Point mutations in an antibody Fv against a DUF2513 domain-containing protein

Target, a DUF2513 domain-containing protein from a Pseudomonadota bacterium: MKRIRLLLLKILRHLRDNGGNGGYATSPDFSPEYSKEQVDYHIHLCREAGLVRCTDVQCGNGELKTELVLTWQGHEYLDDNRD

Starting Fv: VH: QVQLQQSGADLVRPGASVKLSCTASGFTITSYYMHWVKQRPEQGLEWIGRIDPEKGTAKYAPKFQDKATLTADTSSNTAYLQLSSLTSEDTAVYYCGRGSDFDSWGQGTTLTVSS VL: DIVMTQSQKLMSTSVGDRVSITCKASQIVFFLLAWYQQKPGQSPKPLIYLADVRFTGVPDRFTGSGSGTDFTLTINNVQSDDLADYFCLQSYSSPPTFGAGTKLELK

Predicted starting complex, target first:
Amino acid sequence: MKRIRLLLLKILRHLRDNGGNGGYATSPDFSPEYSKEQVDYHIHLCREAGLVRCTDVQCGNGELKTELVLTWQGHEYLDDNRD
Amino acid sequence: QVQLQQSGADLVRPGASVKLSCTASGFTITSYYMHWVKQRPEQGLEWIGRIDPEKGTAKYAPKFQDKATLTADTSSNTAYLQLSSLTSEDTAVYYCGRGSDFDSWGQGTTLTVSS
Amino acid sequence: DIVMTQSQKLMSTSVGDRVSITCKASQIVFFLLAWYQQKPGQSPKPLIYLADVRFTGVPDRFTGSGSGTDFTLTINNVQSDDLADYFCLQSYSSPPTFGAGTKLELK
């Protein structure tokens, strides 16, 4: 799957702007511009580069919910590469 | 068509200051970080810094922190590099670049510092 | 600062050959690596970003590969118009840093 620089940055900005307490956010839906497969692939790239990490959050009903958080390096990268 | 047009070659004396310009067409500079690099034959390309024209904030490489000042004028769509206390080590070609992937480069400005 | 090393300063080749130019980072930069072409008297021209993605208009005979610390720009079917300096740039960690370049010339 092709790496798309704008999608990488869009994901990082989403996590920066939509983090709740502790900075957690769910995976964004950028349809129809980007497919779920494209977003998932680029989240993987961000995780590979240490810019994003996943964490499991236990809901009140006992279910695990995967959430995303921008790492320290992810914040610094985004500050240096906003475009 | 994206283009970066830089100011013309300059010949200056040691100790002076100079302000180099980089005017964008085909895009609005507030949408990108604008970068500056220095090129000398023996030292290659060195990153000077970048400016966020929207916020007016700059970040510099440590060796240029006390040498360079980056500014932008959004009304003229122009980024500026000011170099102070010029020495012969500042003789180089200076480039502006668009974005952190340098997807567009200016034509370069030759600066000569001569006594 | 992350040092970008291009161990070959000069490479000689012939039209039609396949050439590989290497770039090594002193620290991991993952896939956040770009390649540029510069001909004498001209500004740099973008070739590759994100290690393996061609900029618009770049011929497909130019390919980028590698990740982490070791990167390669491969030029297949070298043309006389490909005679230039080639250099890498890492943009993972500030300050972004350039390789010293590899000059490609004809035999």
């Amino acid at each position: 799957m092709k790496r798309i620089r704008l999608l990488l940055l869009k994901i990082l900005r989403h996590l920066r702007d939509n983090g709740g307490n502790g900075g957690y956010a769910t995976s964004p839906d950028f349809s129809p511009e980007y497919s779920k497969e494209q977003v998932d692939y680029h989240i993987h790239l961000c995780r590979e580069a240490g810019l994003v990490r996943c964490t499991d959050v236990q809901c009140g009903n006992g279910e695990l919910k995967t959430e995303l958080v921008l790492t320290w390096q992810g914040h610094e990268y985004l500050d240096d590469n906003r475009d | 068509q994206v283009q970066l047009q830089q100011s013309g070659a300059d010949l200056v004396r040691p100790g002076a200051s100079v302000k180099l310009s980089c005017t964008a067409s085909g895009f609005t500079i507030t949408s990108y970080y604008m970068h500056w690099v220095k090129q000398r034959p023996e030292q290659g390309l060195e990153w000077i810094g970048r400016i966020d024209p929207e916020k007016g904030t700059a970040k510099y490489a440590p060796k240029f922190q006390d040498k360079a000042t980056l500014t932008a004028d959004t009304s003229s769509n122009t980024a500026y590099l000011q170099l102070s206390s010029l020495t012969s080590e500042d003789t180089a070609v200076y480039y502006c670049g668009r974005g952190s992937d340098f997807d567009s480069w200016g034509q370069g400005t030759t600066l000569t510092v001569s006594s | 600062d992350i040092v970008m090393t291009q161990s070959q300063k000069l490479m000689s080749t012939s039209v039609g050959d396949r050439v590989s130019i290497t770039c090594k980072a002193s620290q991991i930069v993952f896939f956040l690596l770009a390649w540029y072409q510069q001909k004498p008297g001209q500004s740099p021209k973008p070739l590759i970003y994100l290690a393996d993605v061609r900029f618009t208009g770049v011929p497909d005979r130019f390919t980028g590969s590698g990740s982490g610390t070791d990167f390669t720009l491969t030029i297949n079917n070298v043309q006389s118009d490909d005679l230039a300096d080639y250099f890498c740039l890492q943009s993972y960690s500030s300050p972004p840093t350039f390789g010293a370049g590899t000059k490609l010339e004809l035999k």

The site combined helical and loop residues of the target. The light chain faced Arg3 near the target's N-terminus and a largely nonpolar patch around Leu8, Leu45, Ala49 and Tyr77. The heavy chain faced the polar stretch from Asp79 to Asp83, and both chains reached Arg5. Antibody residues are labelled heavy or light and numbered sequentially along each chain.

All structures and effects here came from computational prediction, not from experiment. Each variant was built on the best design so far, the incumbent, and compared with it.

The first variant changed heavy Asp101 to Phe in CDR-H3, where the aspartate lay against target Arg5 and formed a salt bridge with it. The mutation was predicted to be strongly deleterious. The complex could not be modelled with confidence, so no new contacts could be assigned. Removing the negative charge beside the arginine was a likely cause.

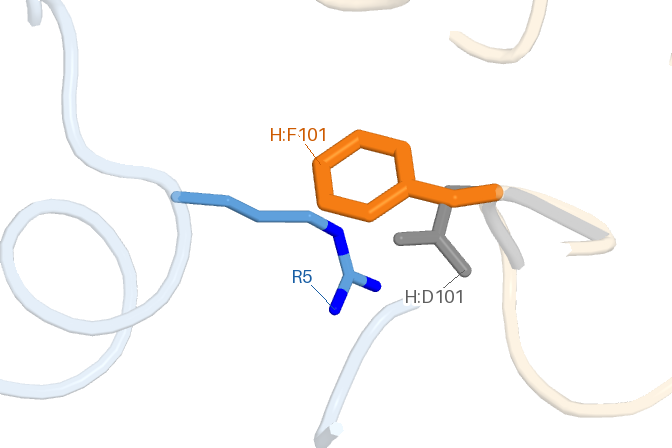
Heavy Asp101 to Phe, overlaid on the earlier design's pose near target Arg5, with the old side chain gray, the new one orange and target residues blue. Only one of the repeated predictions is pictured each time, with dashes for its possible hydrogen bonds; the text follows the consensus of the predictions, so the two can differ.

Light Tyr92, in CDR-L3, hydrogen-bonded to the backbone of target Ala49 and rested against Gln73. Changing it to Phe was predicted to be harmful, and again the binding geometry was uncertain. Phe lacks only the hydroxyl, which suggested that this group helped anchor the loop to the target backbone.

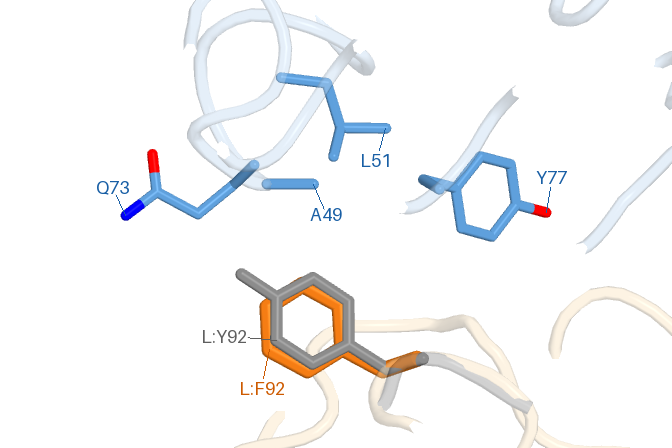
Light Tyr92 to Phe, with target Ala49, Leu51, Gln73 and Tyr77.

Light Tyr49 to Trp enlarged a framework residue that lay against target Arg5. The prediction was deleterious. Trp kept the Arg5 contact and added no other. Aromatic rings generally pair well with arginine, but the larger indole may have fitted this space poorly.

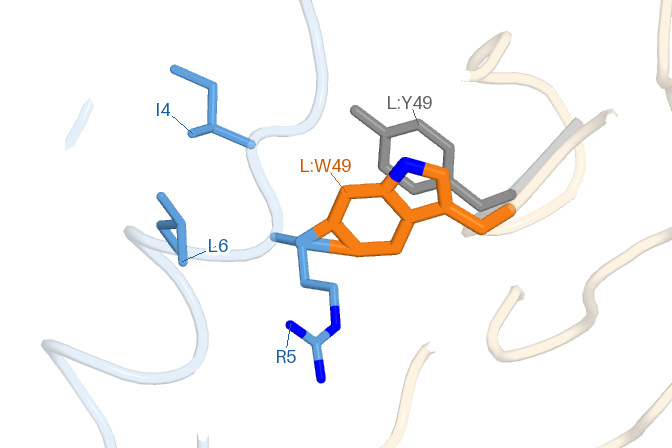
Light Tyr49 to Trp, with target Ile4, Arg5 and Leu6.

In CDR-L1, light Leu32 touched target Tyr77 and was mutated to Phe. This was predicted to be strongly beneficial, and the variant became the incumbent. The ring retained Tyr77 and also reached target Ala49 and Leu51. It probably filled nonpolar space that leucine had left open, burying more hydrophobic surface.

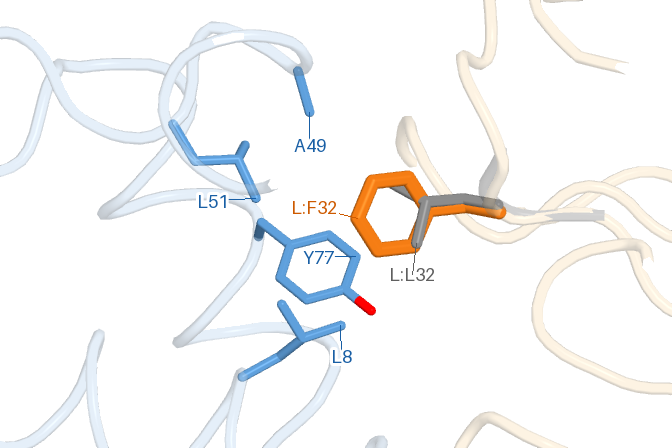
Light Leu32 to Phe, with target Leu8, Ala49, Leu51 and Tyr77.

Heavy Asp101 to Trp was tried on that background, where the aspartate contacted target Arg5 without a modelled salt bridge. It was predicted to be harmful. Trp also lay against Arg5, while light Phe32 lost its contact with target Leu51. As with Phe, a bulky neutral ring seemed a poor substitute for an acid beside the arginine, and it may have shifted the packing nearby.

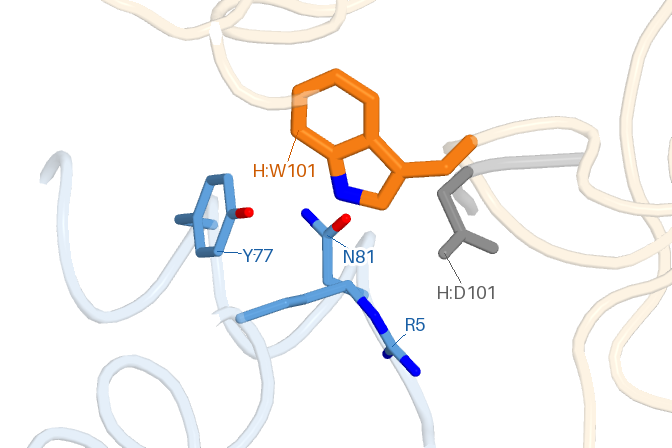
Heavy Asp101 to Trp, with target Arg5, Tyr77 and Asn81.

Light Ser91 to Gln lengthened a CDR-L3 side chain that only grazed target Tyr77 and Asn81. The mutation was predicted to be helpful and joined light Phe32 in the incumbent. Gln made the same marginal contacts, and heavy Ser100 lost a hydrogen bond to target Asn81, so the contacts did not explain the gain.

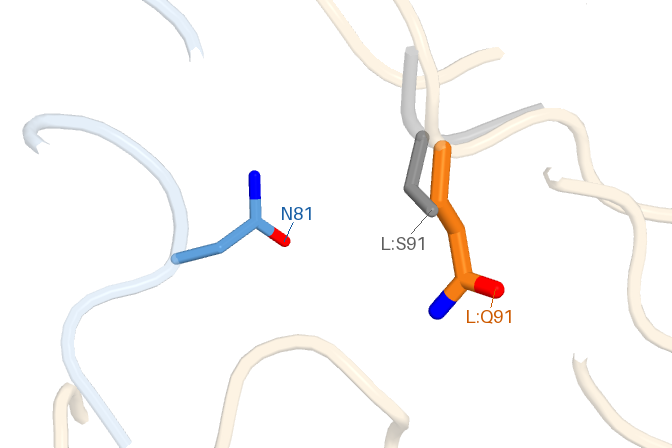
Light Ser91 to Gln, with target Asn81.

Light Phe31, in CDR-L1, sat against target Arg3 and Leu45. Replacing it with Trp was predicted to be deleterious. The indole touched the same residues and found no new partner. Its extra bulk may have been hard to accommodate, although the contacts gave no clear reason.

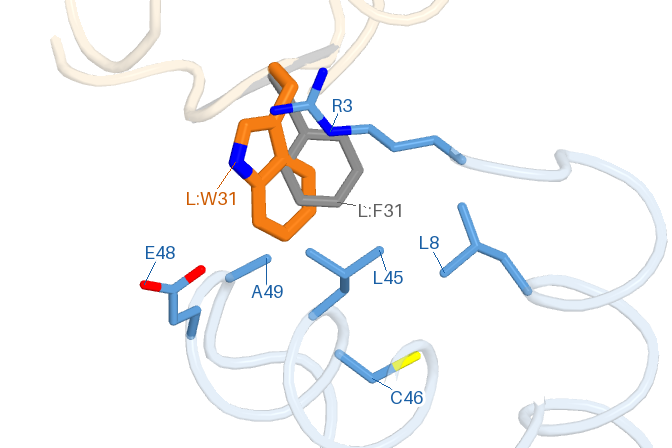
Light Phe31 to Trp, with target Arg3, Leu8, Leu45, Cys46, Glu48 and Ala49.

Light Tyr49 to Phe removed the hydroxyl from the framework ring beside target Arg5. The predicted effect was neutral, and the incumbent stood. Phe kept the Arg5 contact, and light Phe31 picked up target Ala49. Together with the Trp result, this suggested that the position suited a six-membered ring and had little use for the hydroxyl.

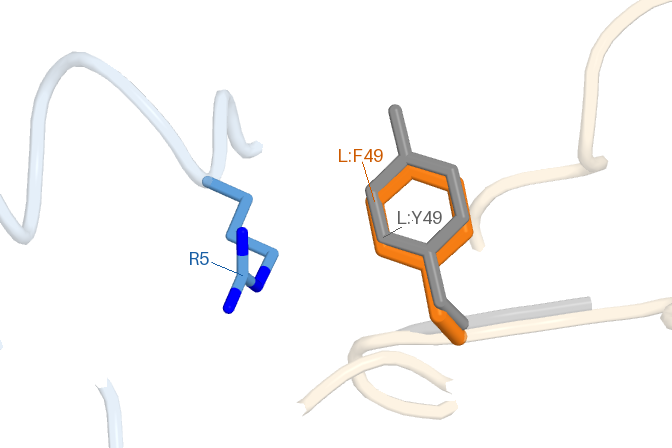
Light Tyr49 to Phe, with target Arg5.

Heavy Asp101, which formed a salt bridge with target Arg5 in the current incumbent, was next changed to Glu. This was predicted to be harmless, with no gain to carry forward. Glu preserved both the packing and the salt bridge. Since both aromatic replacements had fared worse, the negative charge appeared to matter more than the exact length of the acid.

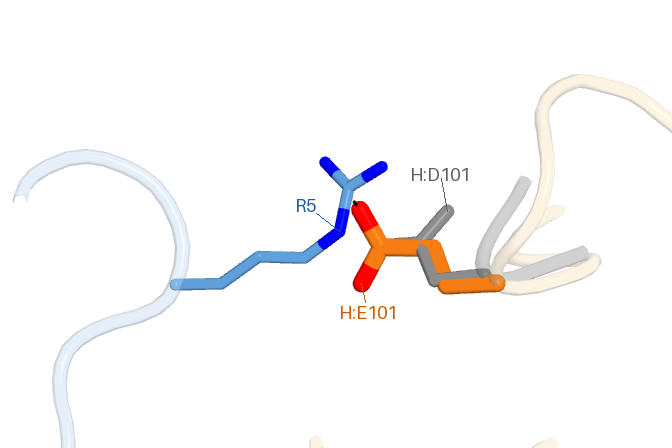
Heavy Asp101 to Glu, with target Arg5.

Heavy Tyr33, in CDR-H1, hydrogen-bonded to the backbone of target Asp79 and lay against Asp79, Asp80 and Arg82, while its own backbone bonded to Asp83. Mutation to His was predicted to be harmful. Of those contacts, His kept only Arg82. Heavy Ser100 traded its bond to the target Asp80 backbone for bonds to Arg5 and Asn81, and heavy Lys59 gained packing against Asp80. The smaller ring probably could not span this stretch as tyrosine had.

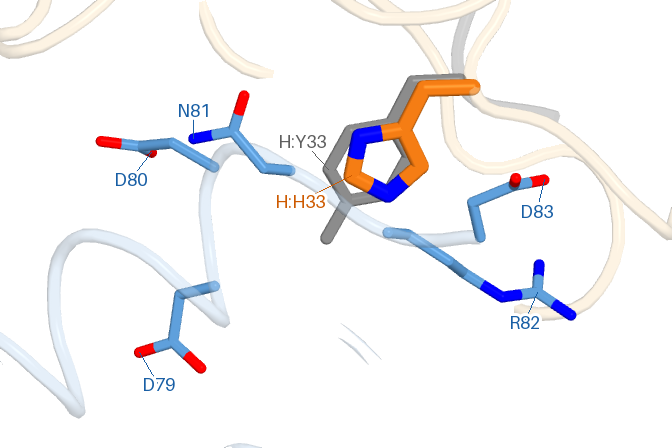
Heavy Tyr33 to His, with target Asp79 through Asp83.

Heavy Asp52 to Asn neutralized a CDR-H2 residue that had formed a salt bridge with target Arg82 in the starting design but only brushed it in the incumbent. The outcome was predicted to be deleterious. Asn hydrogen-bonded to Arg82, heavy Ser100 bonded to target Asn81 and light Phe31 reached target Ala49, but heavy Asp101 lost its salt bridge with Arg5. That loss, or the weaker electrostatic attraction to Arg82, may have outweighed the new contacts.

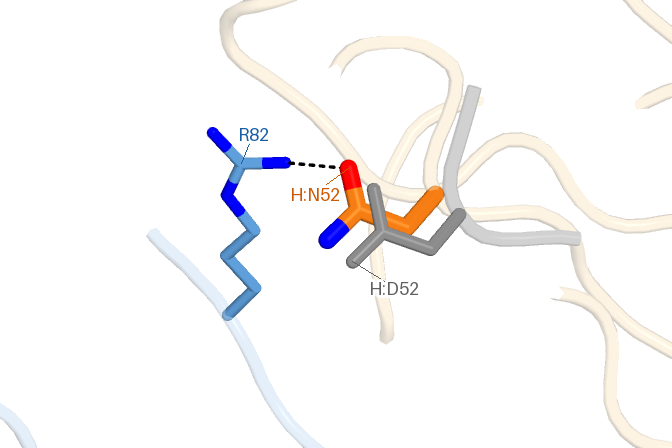
Heavy Asp52 to Asn, with target Arg82.

In CDR-L2, light Val53 rested against target Arg3 and was changed to Leu. The prediction was harmful. Leu still touched Arg3, but nearby light Leu50 lost contact with target Leu8. The longer side chain may have eased the loop away from the target's nonpolar surface.

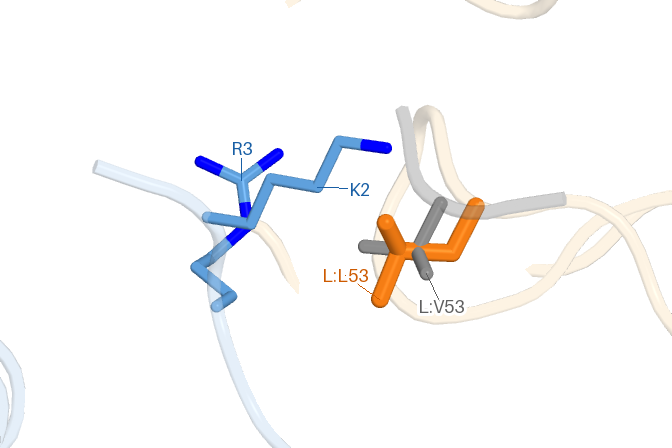
Light Val53 to Leu, with target Lys2 and Arg3.

Light Asp52 to Glu extended the CDR-L2 acid that formed a salt bridge with target Arg3. It was predicted to be neutral and was not adopted. Glu kept the bridge and added packing against Arg3, while light Phe31 reached target Ala49 and light Tyr92 reached Leu51. Either acid apparently satisfied the arginine, and the extra contacts brought no evident benefit.

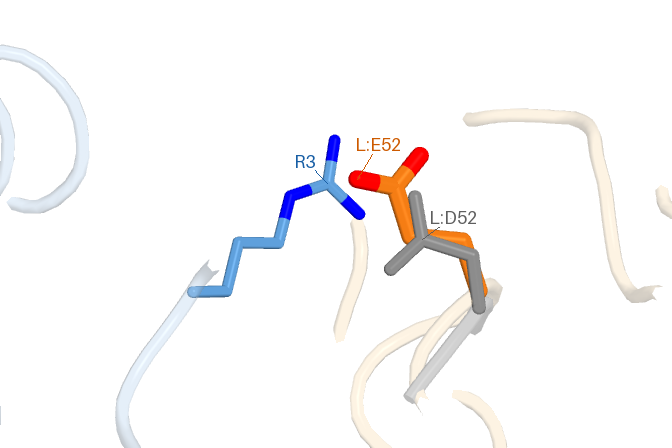
Light Asp52 to Glu, with target Arg3.

Heavy Tyr33 to Met put a flexible chain in place of the ring that bonded to target Asp79 and lay along Asp79, Asp80 and Arg82. This was predicted to be deleterious. Met retained Arg82 and the backbone bond to Asp83 but lost Asp79 and Asp80, and heavy Ser100 gained a bond to target Asn81. The likely cost was the loss of both the flat ring and its hydroxyl.

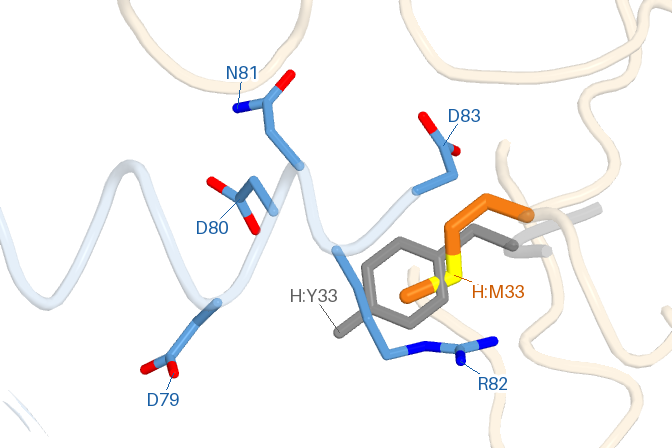
Heavy Tyr33 to Met, with target Asp79 through Asp83.

Heavy Tyr33 to Phe kept that ring and removed only the hydroxyl, which had been directed at the target Asp79 backbone. The variant was predicted to be harmful. Phe held on to Asp80, Arg82 and the backbone bond to Asp83, and light Phe31 gained target Ala49, but all contact with Asp79 disappeared. His, Met and Phe had all lost the Asp79 hydrogen bond, which pointed to it as a main reason tyrosine was preferred.

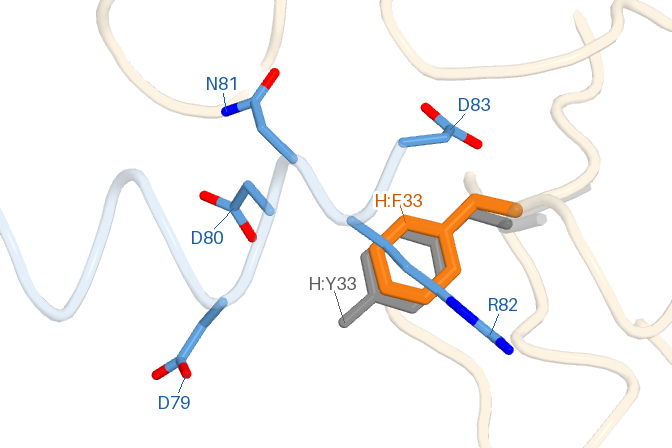
Heavy Tyr33 to Phe, with target Asp79 through Asp83.

Light Phe30, in CDR-L1, lay against target Glu48 and Ala49. Its mutation to Pro was predicted to be harmless, and the incumbent was retained. Pro kept Ala49 and lost Glu48, while light Phe31 gained target Ala49 and light Asp52 gained packing against Arg3. The aromatic ring seemed dispensable here, perhaps because neighbouring residues compensated.

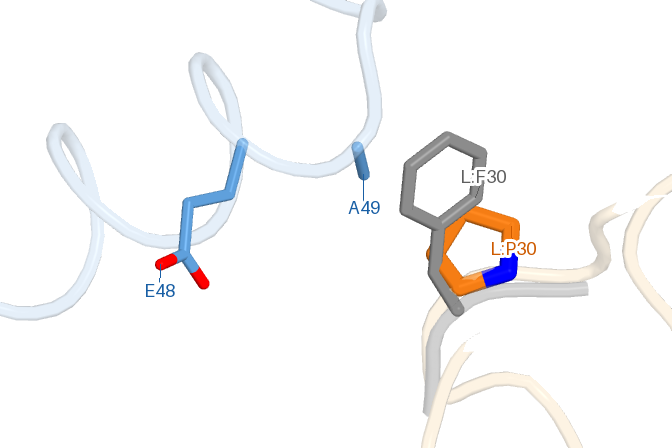
Light Phe30 to Pro, with target Glu48 and Ala49.

The best design overall carried light Leu32 to Phe and light Ser91 to Gln. It was predicted to be a large improvement on the starting Fv, and its interface was modelled with confidence.

Final Fv: VH: QVQLQQSGADLVRPGASVKLSCTASGFTITSYYMHWVKQRPEQGLEWIGRIDPEKGTAKYAPKFQDKATLTADTSSNTAYLQLSSLTSEDTAVYYCGRGSDFDSWGQGTTLTVSS VL: DIVMTQSQKLMSTSVGDRVSITCKASQIVFFFLAWYQQKPGQSPKPLIYLADVRFTGVPDRFTGSGSGTDFTLTINNVQSDDLADYFCLQQYSSPPTFGAGTKLELK

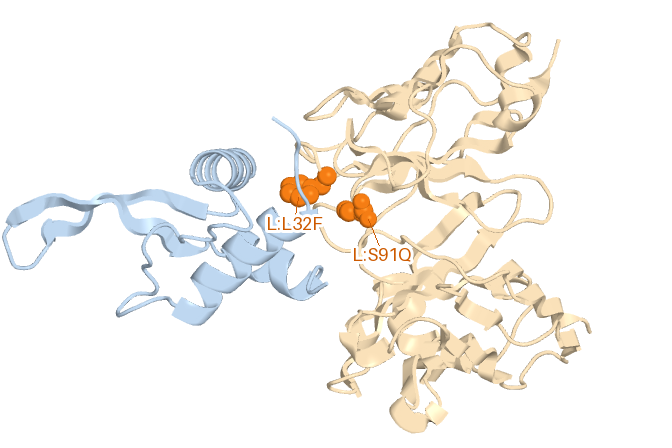
The final complex, with the target pale blue, the binder pale orange and the side chains that differ from the start as orange spheres.

Overall, the predictions favored a binder that filled the target's nonpolar patch, met its arginines with acids and hydrogen-bonded to its backbone. They preferred Phe at light 32, against target Ala49, Leu51 and Tyr77, and Gln over Ser at light 91 for reasons that remained unclear. They favored Tyr at heavy 33 and light 92, where the hydroxyls could reach the backbone of target Asp79 and Ala49. Either Asp or Glu served at heavy 101 opposite target Arg5 and at light 52 opposite Arg3, and Asp was preferred to Asn at heavy 52 near Arg82. The salt bridges from heavy Glu54 to target Arg82 and from heavy Lys59 to Asp80 remained in the final model but were never tested.

Light 49 accepted Tyr or Phe, and light 30 accepted Phe or Pro. The changes to avoid, by these predictions, were aromatics at heavy 101, loss of the hydroxyl at heavy 33 or light 92, and extra bulk in the form of Trp at light 31 or 49 or Leu at light 53.